The target is superinfection exclusion protein B from Morganellaceae.

Target sequence: MPNWIEAVIAYLKQNTSLRFNMFWLLSWFALLIFTPIGYIEFINSKLLQWDNPYIVSSLFFVPVSYFISYFVKLFIKLCIDLNRALTQVRLNKKKKNNINNVTDKEASIIAIFAEIGLDSELSFDSMNEKGVIELFNKGIIEPIRGDYINEPNCRYRITRNYLKDIEYALVNNTKIRKAYEEVR

Starting nanobody, numbered sequentially along the chain: QVQLVESGGGSVQAGGSLRLSCAASGYTDSIRFIAWFRQAPGKGDERVAVIAPRYGITNYADSVKGRFTISQDNAKNTVYLQMNSLKPEDTALYYCASKTPEAPPGEYDNWGQGTQVTVSS

Predicted complex (target, then binder):
Amino acid sequence: MPNWIEAVIAYLKQNTSLRFNMFWLLSWFALLIFTPIGYIEFINSKLLQWDNPYIVSSLFFVPVSYFISYFVKLFIKLCIDLNRALTQVRLNKKKKNNINNVTDKEASIIAIFAEIGLDSELSFDSMNEKGVIELFNKGIIEPIRGDYINEPNCRYRITRNYLKDIEYALVNNTKIRKAYEEVR
Amino acid sequence: QVQLVESGGGSVQAGGSLRLSCAASGYTDSIRFIAWFRQAPGKGDERVAVIAPRYGITNYADSVKGRFTISQDNAKNTVYLQMNSLKPEDTALYYCASKTPEAPPGEYDNWGQGTQVTVSS
Repeated sequence: MPNWIEAVIAYLKQNTSLRFNMFWLLSWFALLIFTPIGYIEFINSKLLQWDNPYIVSSLFFVPVSYFISYFVKLFIKLCIDLNRALTQVRLNKKKKNNINNVTDKEASIIAIFAEIGLDSELSFDSMNEKGVIELFNKGIIEPIRGDYINEPNCRYRITRNYLKDIEYALVNNTKIRKAYEEVR
Repeated sequence: QVQLVESGGGSVQAGGSLRLSCAASGYTDSIRFIAWFRQAPGKGDERVAVIAPRYGITNYADSVKGRFTISQDNAKNTVYLQMNSLKPEDTALYYCASKTPEAPPGEYDNWGQGTQVTVSS
């Protein structure tokens, strides 16, 4: 008796969380409350035919509530995964729009990064240069950790999540490609 | 054609300072980048600093960040490398290079002869 009970408990702990078990219990209780008496009597008539049909339905609802809880968990997971996928699509569209809407000055700065090194750190002689400000506002470049924005020659790098998009744009974006041909 | 002449090299004690000059002549309006390279004995070339003169944009190697400063004097077509807090590891032949649009990507098309910098312990 203790051995099989301990094995069942260990299996449940390994494969389920405490929160899932609490939700399972809640689902089981909800089934007992909301199931019409006709269905409870039908379940008893098909299974054990005991004097108290609520006992039979309670036993039947244990596995049923487990599967309901499992499918609810799966549905929530799918909703979370879908939201992550939609967020990623939205972010990628924003990155594409930011790169496609670069000015000639912004394109020249990107071209200088590409020639010196896409992973390089560039100091700009003027903090108020319009192309630098716009690239920073788009998130295409970022200040180096430890540099402060009121310094006259803040160091910048290309943001890591833009590196691949910039590599692609050097070939495929007309404005950026032309700027790179002029710099290189 | 662009011609580059280096000057200002010499010997200095560790912790000292030197200023190198790279004077450009010829068709200097076409220059897109000027860089300082160094070659230590038994080692390959290292790009120490680069400037895009048109934009005032600079970049430094990690080994010299905070110690070296590249600057320019547009009136003289000259680029300077201010080397502070020199270490014996900085001992090398320092030379400048320029890049024009005629050069292939990532390559410099004009080179100076170089100036020796020696840092003693």

All structures and mutation effects described here are computed predictions, not measurements.

## Mutant 1: F33Y and V50F

Problem: The binder's Phe33, in CDR1, rests against the target's Ile112, Glu115, Ile116 and Val183, and Val50, in CDR2, also touches Ile116. What happens when F33Y and V50F enlarge both?

Solution: Predicted binding is weaker, and the mutant has no reliable placement on the target. An added hydroxyl and an added ring may crowd this largely hydrophobic patch, though either could be responsible alone.

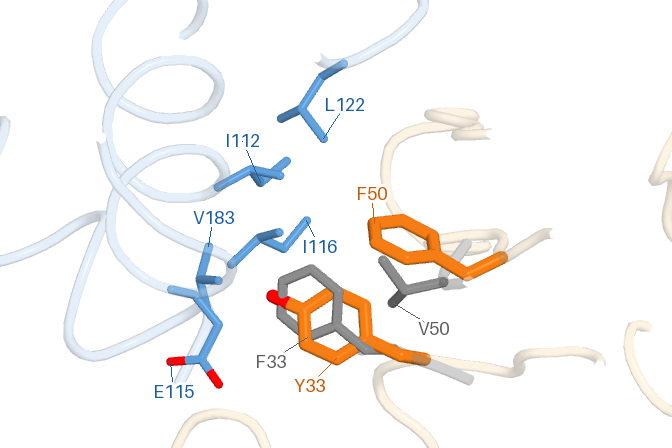
F33Y and V50F beside target Ile112, Ile116 and Val183, with old side chains in gray, new ones in orange and target residues in blue. These views use one predicted model apiece and draw its polar contacts as dashes; some don't hold up in repeat predictions, and the text doesn't count them.

## Mutant 2: R32K and N59D

Problem: Arg32 in CDR1 hydrogen-bonds to the backbone of target Glu182. Asn59 in CDR2 bonds to the backbone of target Glu121 and touches Ile116 and Leu122. How do R32K and N59D fare?

Solution: The pair underperforms in silico, leaving the new contacts uncertain. Lysine has fewer ways to donate hydrogen bonds than arginine, while aspartate replaces a donor with a negative charge near Glu121. Either could hurt.

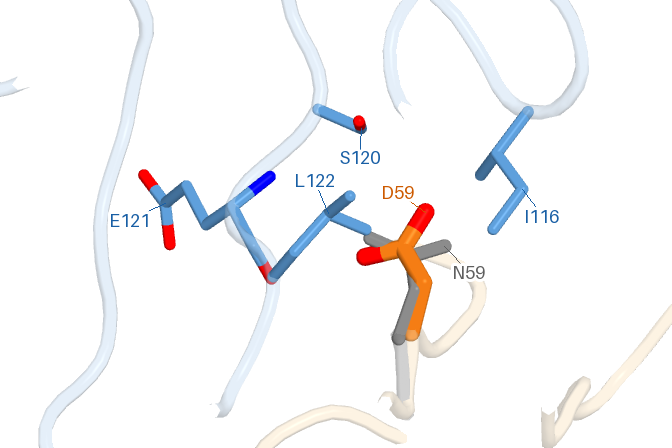
N59D with target Ile116, Ser120, Glu121 and Leu122.

## Mutant 3: R32H and G106A

Problem: R32H shortens the binder side chain that reaches target Glu182. G106A adds a methyl to a CDR3 residue whose backbone bonds to target Glu115. What is the effect?

Solution: Predicted affinity decreases, and no dependable complex emerges. Histidine may be too short to replace arginine, but its effect cannot be separated from the alanine's.

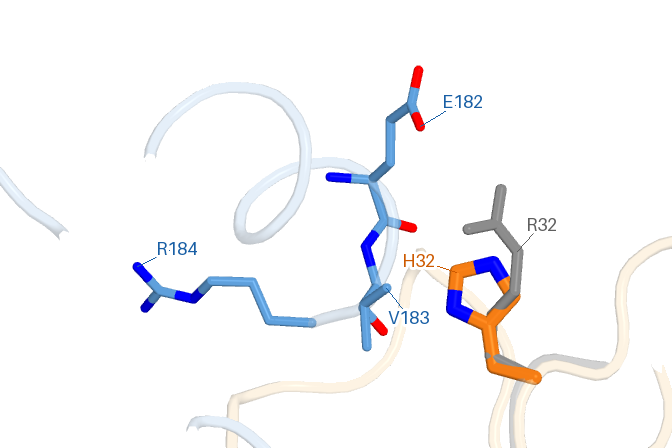
R32H with target Glu182, Val183 and Arg184.

## Mutant 4: A52I

Problem: Ala52 in CDR2 makes no consistent contact with the target. What does the larger hydrophobic side chain of A52I do?

Solution: It is predicted to be harmful. The binding geometry is unresolved, but one plausible reading is that there is little spare room here for a branched side chain.

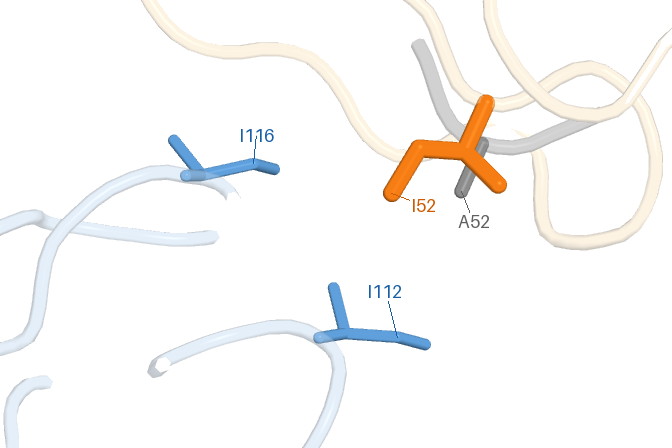
A52I with target Ile112 and Ile116.

## Mutant 5: N59T, P105V and G106W

Problem: The binder's Asn59 meets target Ile116, Glu121 and Leu122. In CDR3, Pro105 leans on target Arg184 and Gly106 bonds to Glu115. Where do N59T, P105V and G106W leave the design?

Solution: It ranks lower than the parent, with no trustworthy contacts to inspect. Losing proline's rigidity while swapping glycine for a bulky indole could reshape CDR3, although no single mutation can be blamed.

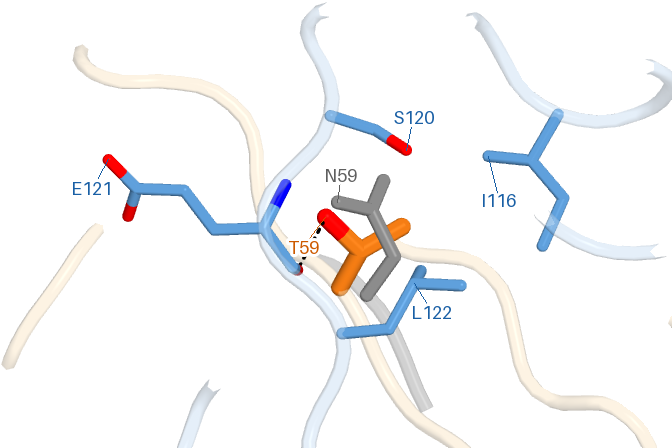
N59T with target Ile116, Glu121 and Leu122.

## Mutant 6: I57L

Problem: Ile57 in CDR2 nestles among the target's Ile112, Leu122 and Phe124. I57L keeps its size but moves the branch point. Does that matter?

Solution: Yes, predicted binding weakens, and the binder's placement becomes uncertain. Since both residues are hydrophobic, the patch probably discriminates by shape.

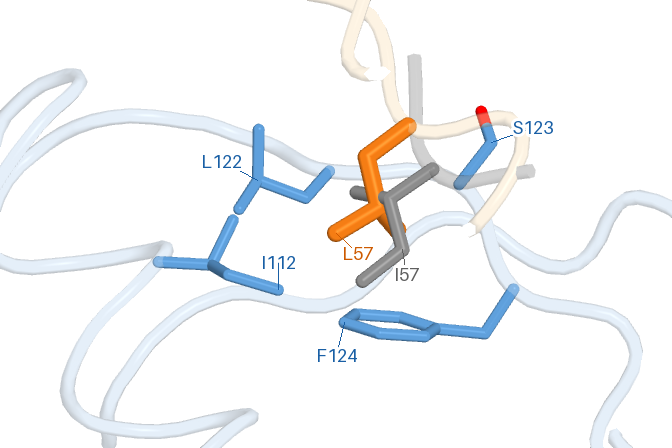
I57L with target Ile112, Leu122 and Phe124.

## Mutant 7: F33W, A103N and P105V

Problem: F33W expands the binder's ring against target Ile112, Glu115, Ile116 and Val183. A103N and P105V alter CDR3, where Ala103 grazes target Arg184 and Pro105 rests on it. How does the trio compare?

Solution: It underperforms in silico and yields no clear binding mode. As with tyrosine earlier, a bigger ring at position 33 may fit poorly, but both were tested alongside other mutations.

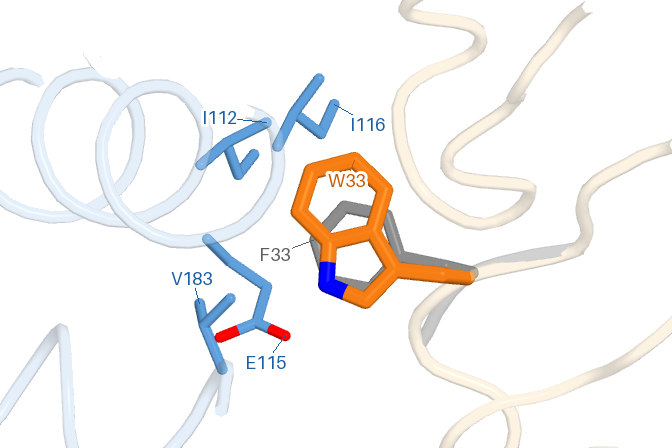
F33W laid onto the parent's pose, with target Ile112, Glu115, Ile116 and Val183.

## Mutant 8: I57V

Problem: I57V trims one carbon from the binder side chain facing target Ile112, Leu122 and Phe124. What follows?

Solution: Predicted affinity increases greatly, and this mutant becomes the parent. Val57 keeps the same partners. Elsewhere, binder Tyr55 gains a backbone hydrogen bond to target Asn128 and contact with Val183, while framework Lys65 now touches target Arg155.

Valine, like isoleucine but unlike leucine, branches at the β-carbon. Keeping that shape with less bulk may let CDR2 settle more snugly against the target.

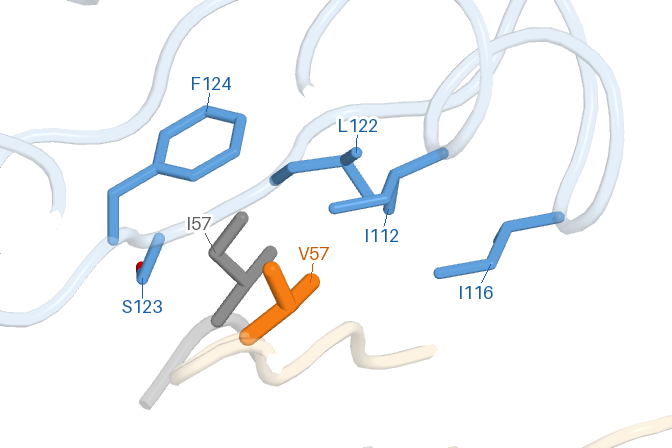
I57V with target Ile112, Ile116, Leu122 and Phe124.

## Mutant 9: A103K

Problem: In the new parent, the backbone of binder Ala103 hydrogen-bonds to target Arg184. How does the long, positive side chain of A103K affect things?

Solution: Predicted binding is much weaker. Lys103 loses the bond and only brushes Arg184, although binder Lys99 gains contact with that residue. Repulsion between the added charge and the arginine is a possible cause.

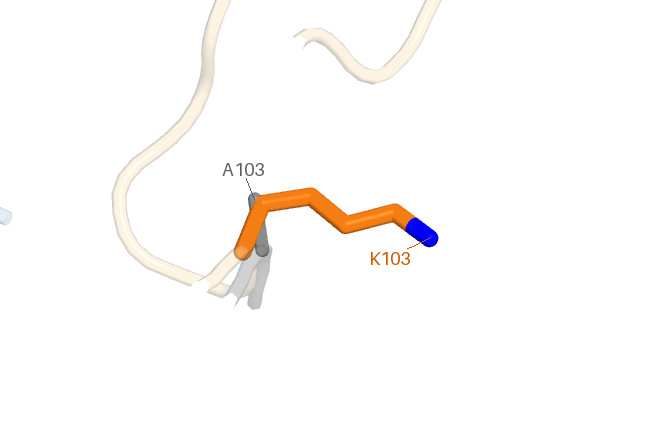
A103K, with no target residue close enough to be drawn.

## Mutant 10: Y55R, N59T and G106Q

Problem: Tyr55 in CDR2 lies against target Ile112 and Val183, bonding to Asn128 and to the backbone of Glu182 and Val183. Binder Asn59 contacts target Ile116, Glu121 and Leu122, and binder Gly106 bonds to Glu115. What comes of Y55R, N59T and G106Q?

Solution: The mutant outperforms the parent in silico, and all three mutations carry forward. Arg55 keeps tyrosine's contacts except the bond to Val183, and Thr59 loses touch with Ile116. Gln106 retains the backbone bond, lies along Glu115 and adds a hydrogen bond to the backbone of target Ala114. That extra reach could explain the gain, but G106Q is never tested alone.

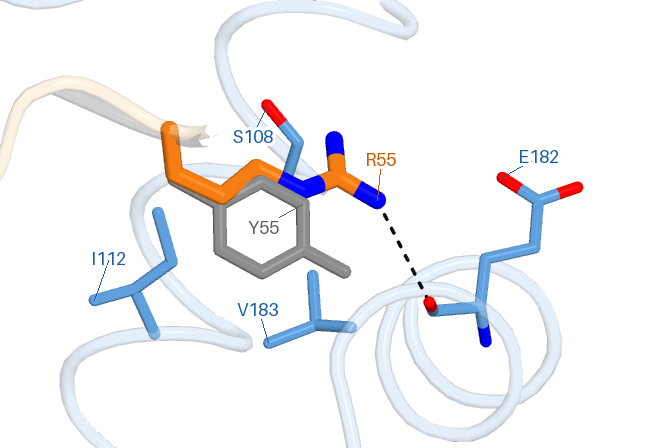
Y55R with target Ser108, Ile112, Glu182 and Val183.

## Mutant 11: E102P

Problem: Glu102 in CDR3 has no lasting contact with the target. Does E102P make a difference?

Solution: Predicted affinity decreases sharply. Pro102 makes no steady contact either, but binder Ala103 and Arg32 lose hydrogen bonds to target Arg184, and binder Arg55 parts from Val183. Proline's restricted backbone may bend CDR3 in a way that disturbs its neighbors.

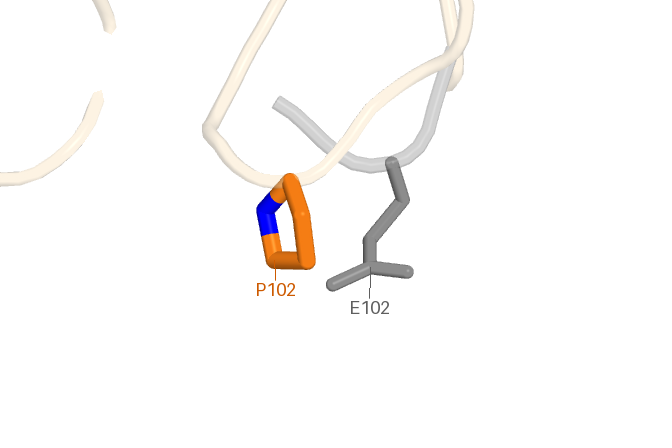
E102P, with no target residue near enough to show.

## Mutant 12: R55W

Problem: Binder Arg55 touches target Ile112 and Val183 and bonds to Asn128 and the Glu182 backbone. What if R55W puts an aromatic ring back?

Solution: The ranking is essentially unchanged, so the parent stays. Trp55 keeps the hydrophobic contacts and the backbone bond to Asn128 but drops the bond to Glu182. Binder Arg32 also loses its bonds to target Val183 and Arg184. A large side chain covering Ile112 and Val183 may matter more here than charge.

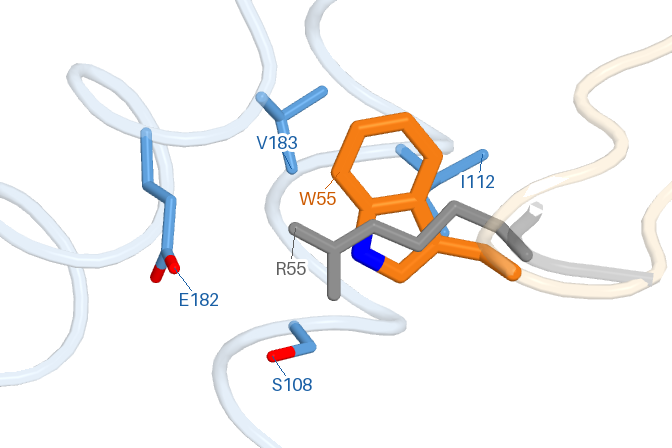
R55W with target Ser108, Ile112, Glu182 and Val183.

## Mutant 13: R54M, V57W and P104E

Problem: Arg54 in CDR2 skims target Met127, Pro104 in CDR3 skims target Arg184, and binder Val57 sits against Ile112, Leu122 and Phe124. How do R54M, V57W and P104E perform?

Solution: The mutant ranks far lower and cannot be placed reliably. Tryptophan is a natural suspect at a site that favors valine over isoleucine, though the other mutations may contribute.

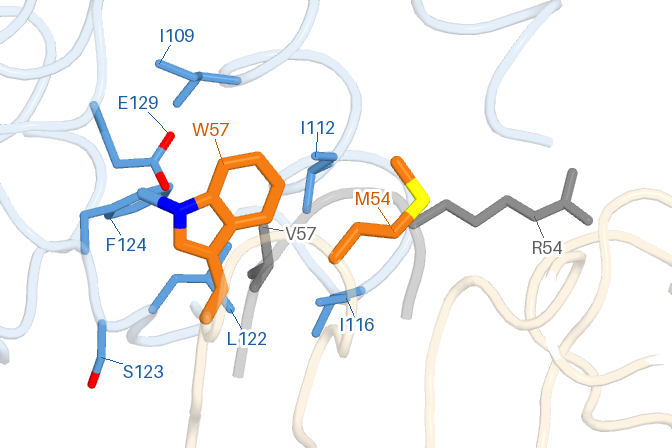
V57W and R54M with target residues including Ile112, Leu122, Phe124 and Glu129.

## Mutant 14: T59K, P104Q and P105W

Problem: Binder Thr59 bonds to the backbone of target Glu121 and touches Leu122. Pro104 and Pro105 of CDR3 meet target Arg184, the former only lightly. What do T59K, P104Q and P105W do?

Solution: Together they are predicted to be very harmful, and the interface is left undefined. Removing both prolines may loosen CDR3, and lysine may be too long to reproduce threonine's hydrogen bond.

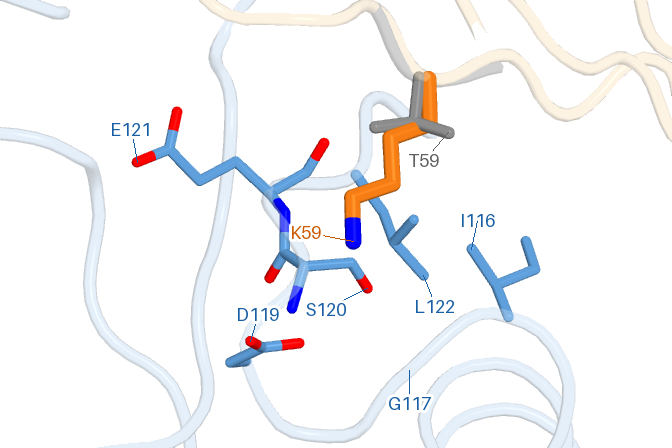
T59K laid onto the parent's pose, with target Ile116, Asp119, Glu121 and Leu122.

## Mutant 15: R54W and P104E

Problem: The binder's Arg54 and Pro104 make only glancing contact with target Met127 and Arg184, respectively. What happens with R54W and P104E?

Solution: The design underperforms badly in silico, despite some new contacts. Trp54 reaches target Ile112 and Val183, while Glu104 finds no steady partner. Binder Arg55 gains a hydrogen bond to target Ser108 and a salt bridge with Glu129, but loses its backbone bond to Asn128. Binder Arg32 lets go of the Val183 and Arg184 backbone. Trp54 may be displacing its neighbor, although P104E could share the blame.

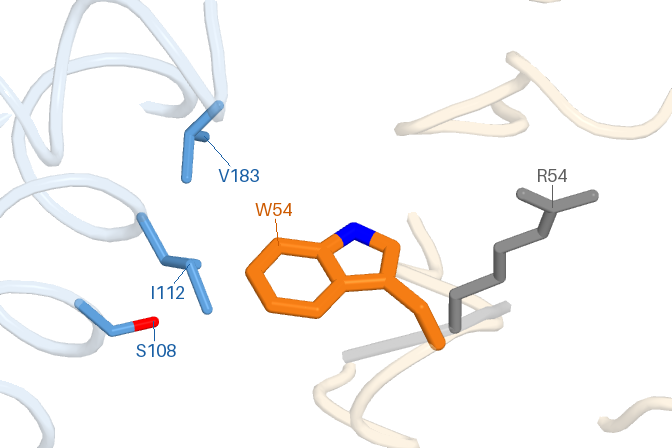
R54W with target Ser108, Ile112 and Val183.

## Mutant 16: T58W and T59N

Problem: Thr58 in CDR2 pairs backbone to backbone with target Ser123, and binder Thr59 contacts Glu121 and Leu122. T58W adds a large ring, while T59N restores the original asparagine. What is the result?

Solution: Predicted binding is stronger, making this the new parent. Trp58 keeps the backbone pairing and spreads over target Ser123, Phe124 and Asp125. Binder Asn59 and Val50 regain contact with target Ile116, and the backbone of binder Gly56 bonds to Asn128. The indole probably adds useful surface along the target's strand, but the restored asparagine may help too.

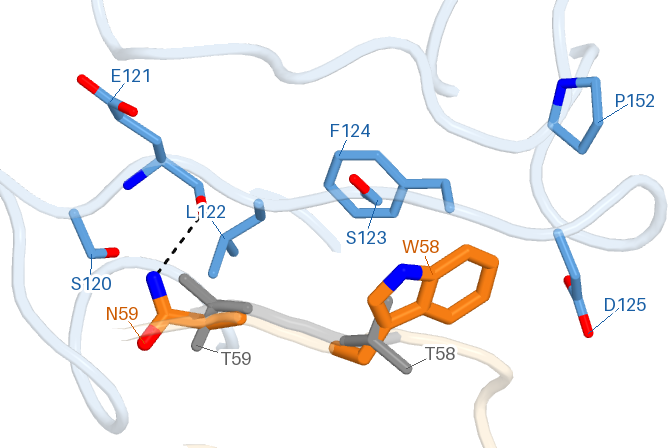
T58W and T59N with target Ser120 through Asp125 and Pro152.

## Mutant 17: R32Y, V57L and P104I

Problem: Binder Arg32 now bonds to the backbone of target Glu182, Val183 and Arg184. The binder's Val57 faces Ile112, Leu122 and Phe124, and its Pro104 just reaches Arg184. How do R32Y, V57L and P104I fare?

Solution: Predicted affinity decreases steeply, with no credible arrangement of the complex. Tyrosine is unlikely to replace arginine's spread of hydrogen bonds, and leucine at 57 already ranked lower in the starting design. Their individual shares are unknown.

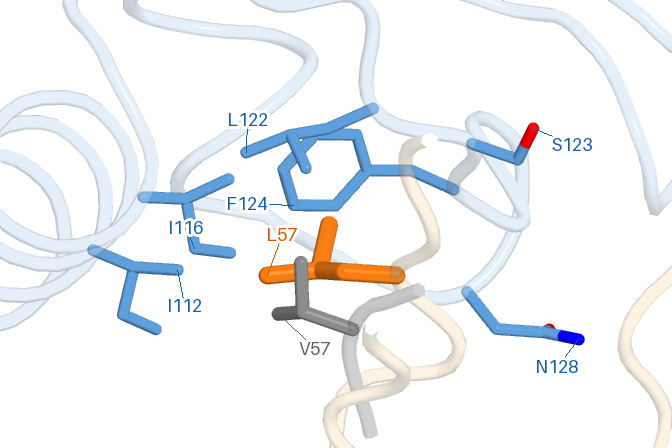
V57L with target Ile112, Leu122, Phe124 and Asn128.

## Mutant 18: P104G

Problem: Binder Pro104 has only marginal contact with target Arg184. What happens when P104G trades its rigid ring for flexibility?

Solution: The change is predicted to be harmless but brings no gain, so the parent is kept. Gly104 still grazes Arg184, while binder Pro105 loses its contact there. Neither that contact nor the ring at 104 appears essential.

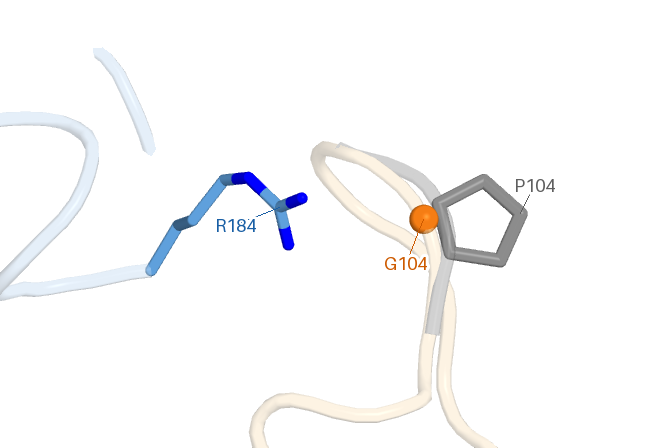
P104G with target Arg184.

## What the target wants

The best design overall is mutant 16, which carries Y55R, I57V, T58W and G106Q and has far stronger predicted binding than the start.

Final sequence: QVQLVESGGGSVQAGGSLRLSCAASGYTDSIRFIAWFRQAPGKGDERVAVIAPRRGVWNYADSVKGRFTISQDNAKNTVYLQMNSLKPEDTALYYCASKTPEAPPQEYDNWGQGTQVTVSS

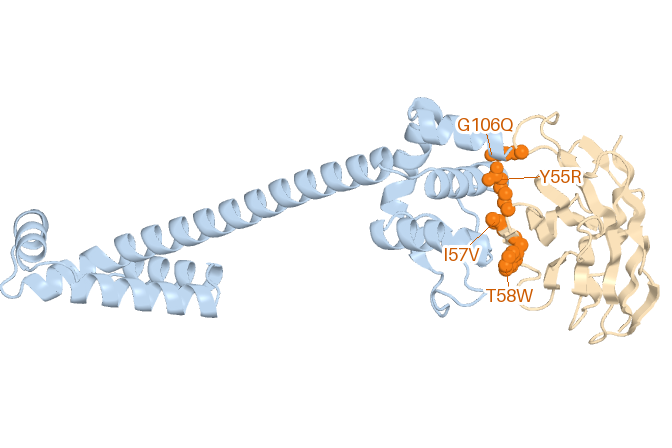
The final complex, with the target in pale blue, the binder in pale orange and side chains that differ from the start as orange spheres.

The predictions favor a CDR2 that fits closely along the target's Leu122 to Phe124 strand and the neighboring Ile112 and Ile116. The clearest preference is for small, β-branched valine at binder position 57. Beside it, tryptophan at 58 and asparagine at 59 are favored as a pair, covering the strand and bonding to the target's backbone. Position 55 accepts either arginine or tryptophan over target Ile112 and Val183.

Around this core, the favored binder keeps hydrophobic Phe33 and Val50 against target Ile116. Its Arg32, Arg47 and Gln106 offer long hydrogen-bond donors to the target's backbone, and its Lys65 and Lys99 form salt bridges with target Glu121 and Glu115, respectively. Small Ala103 in CDR3 holds target Arg184 through a backbone bond.

In the binder, the predictions argue against leucine at 57, isoleucine at 52, proline at 102 and lysine at 103. With less certainty, because the mutations came in groups, they also discourage replacing Arg32, enlarging Phe33 or Val50, and putting tryptophan at 54 or 57.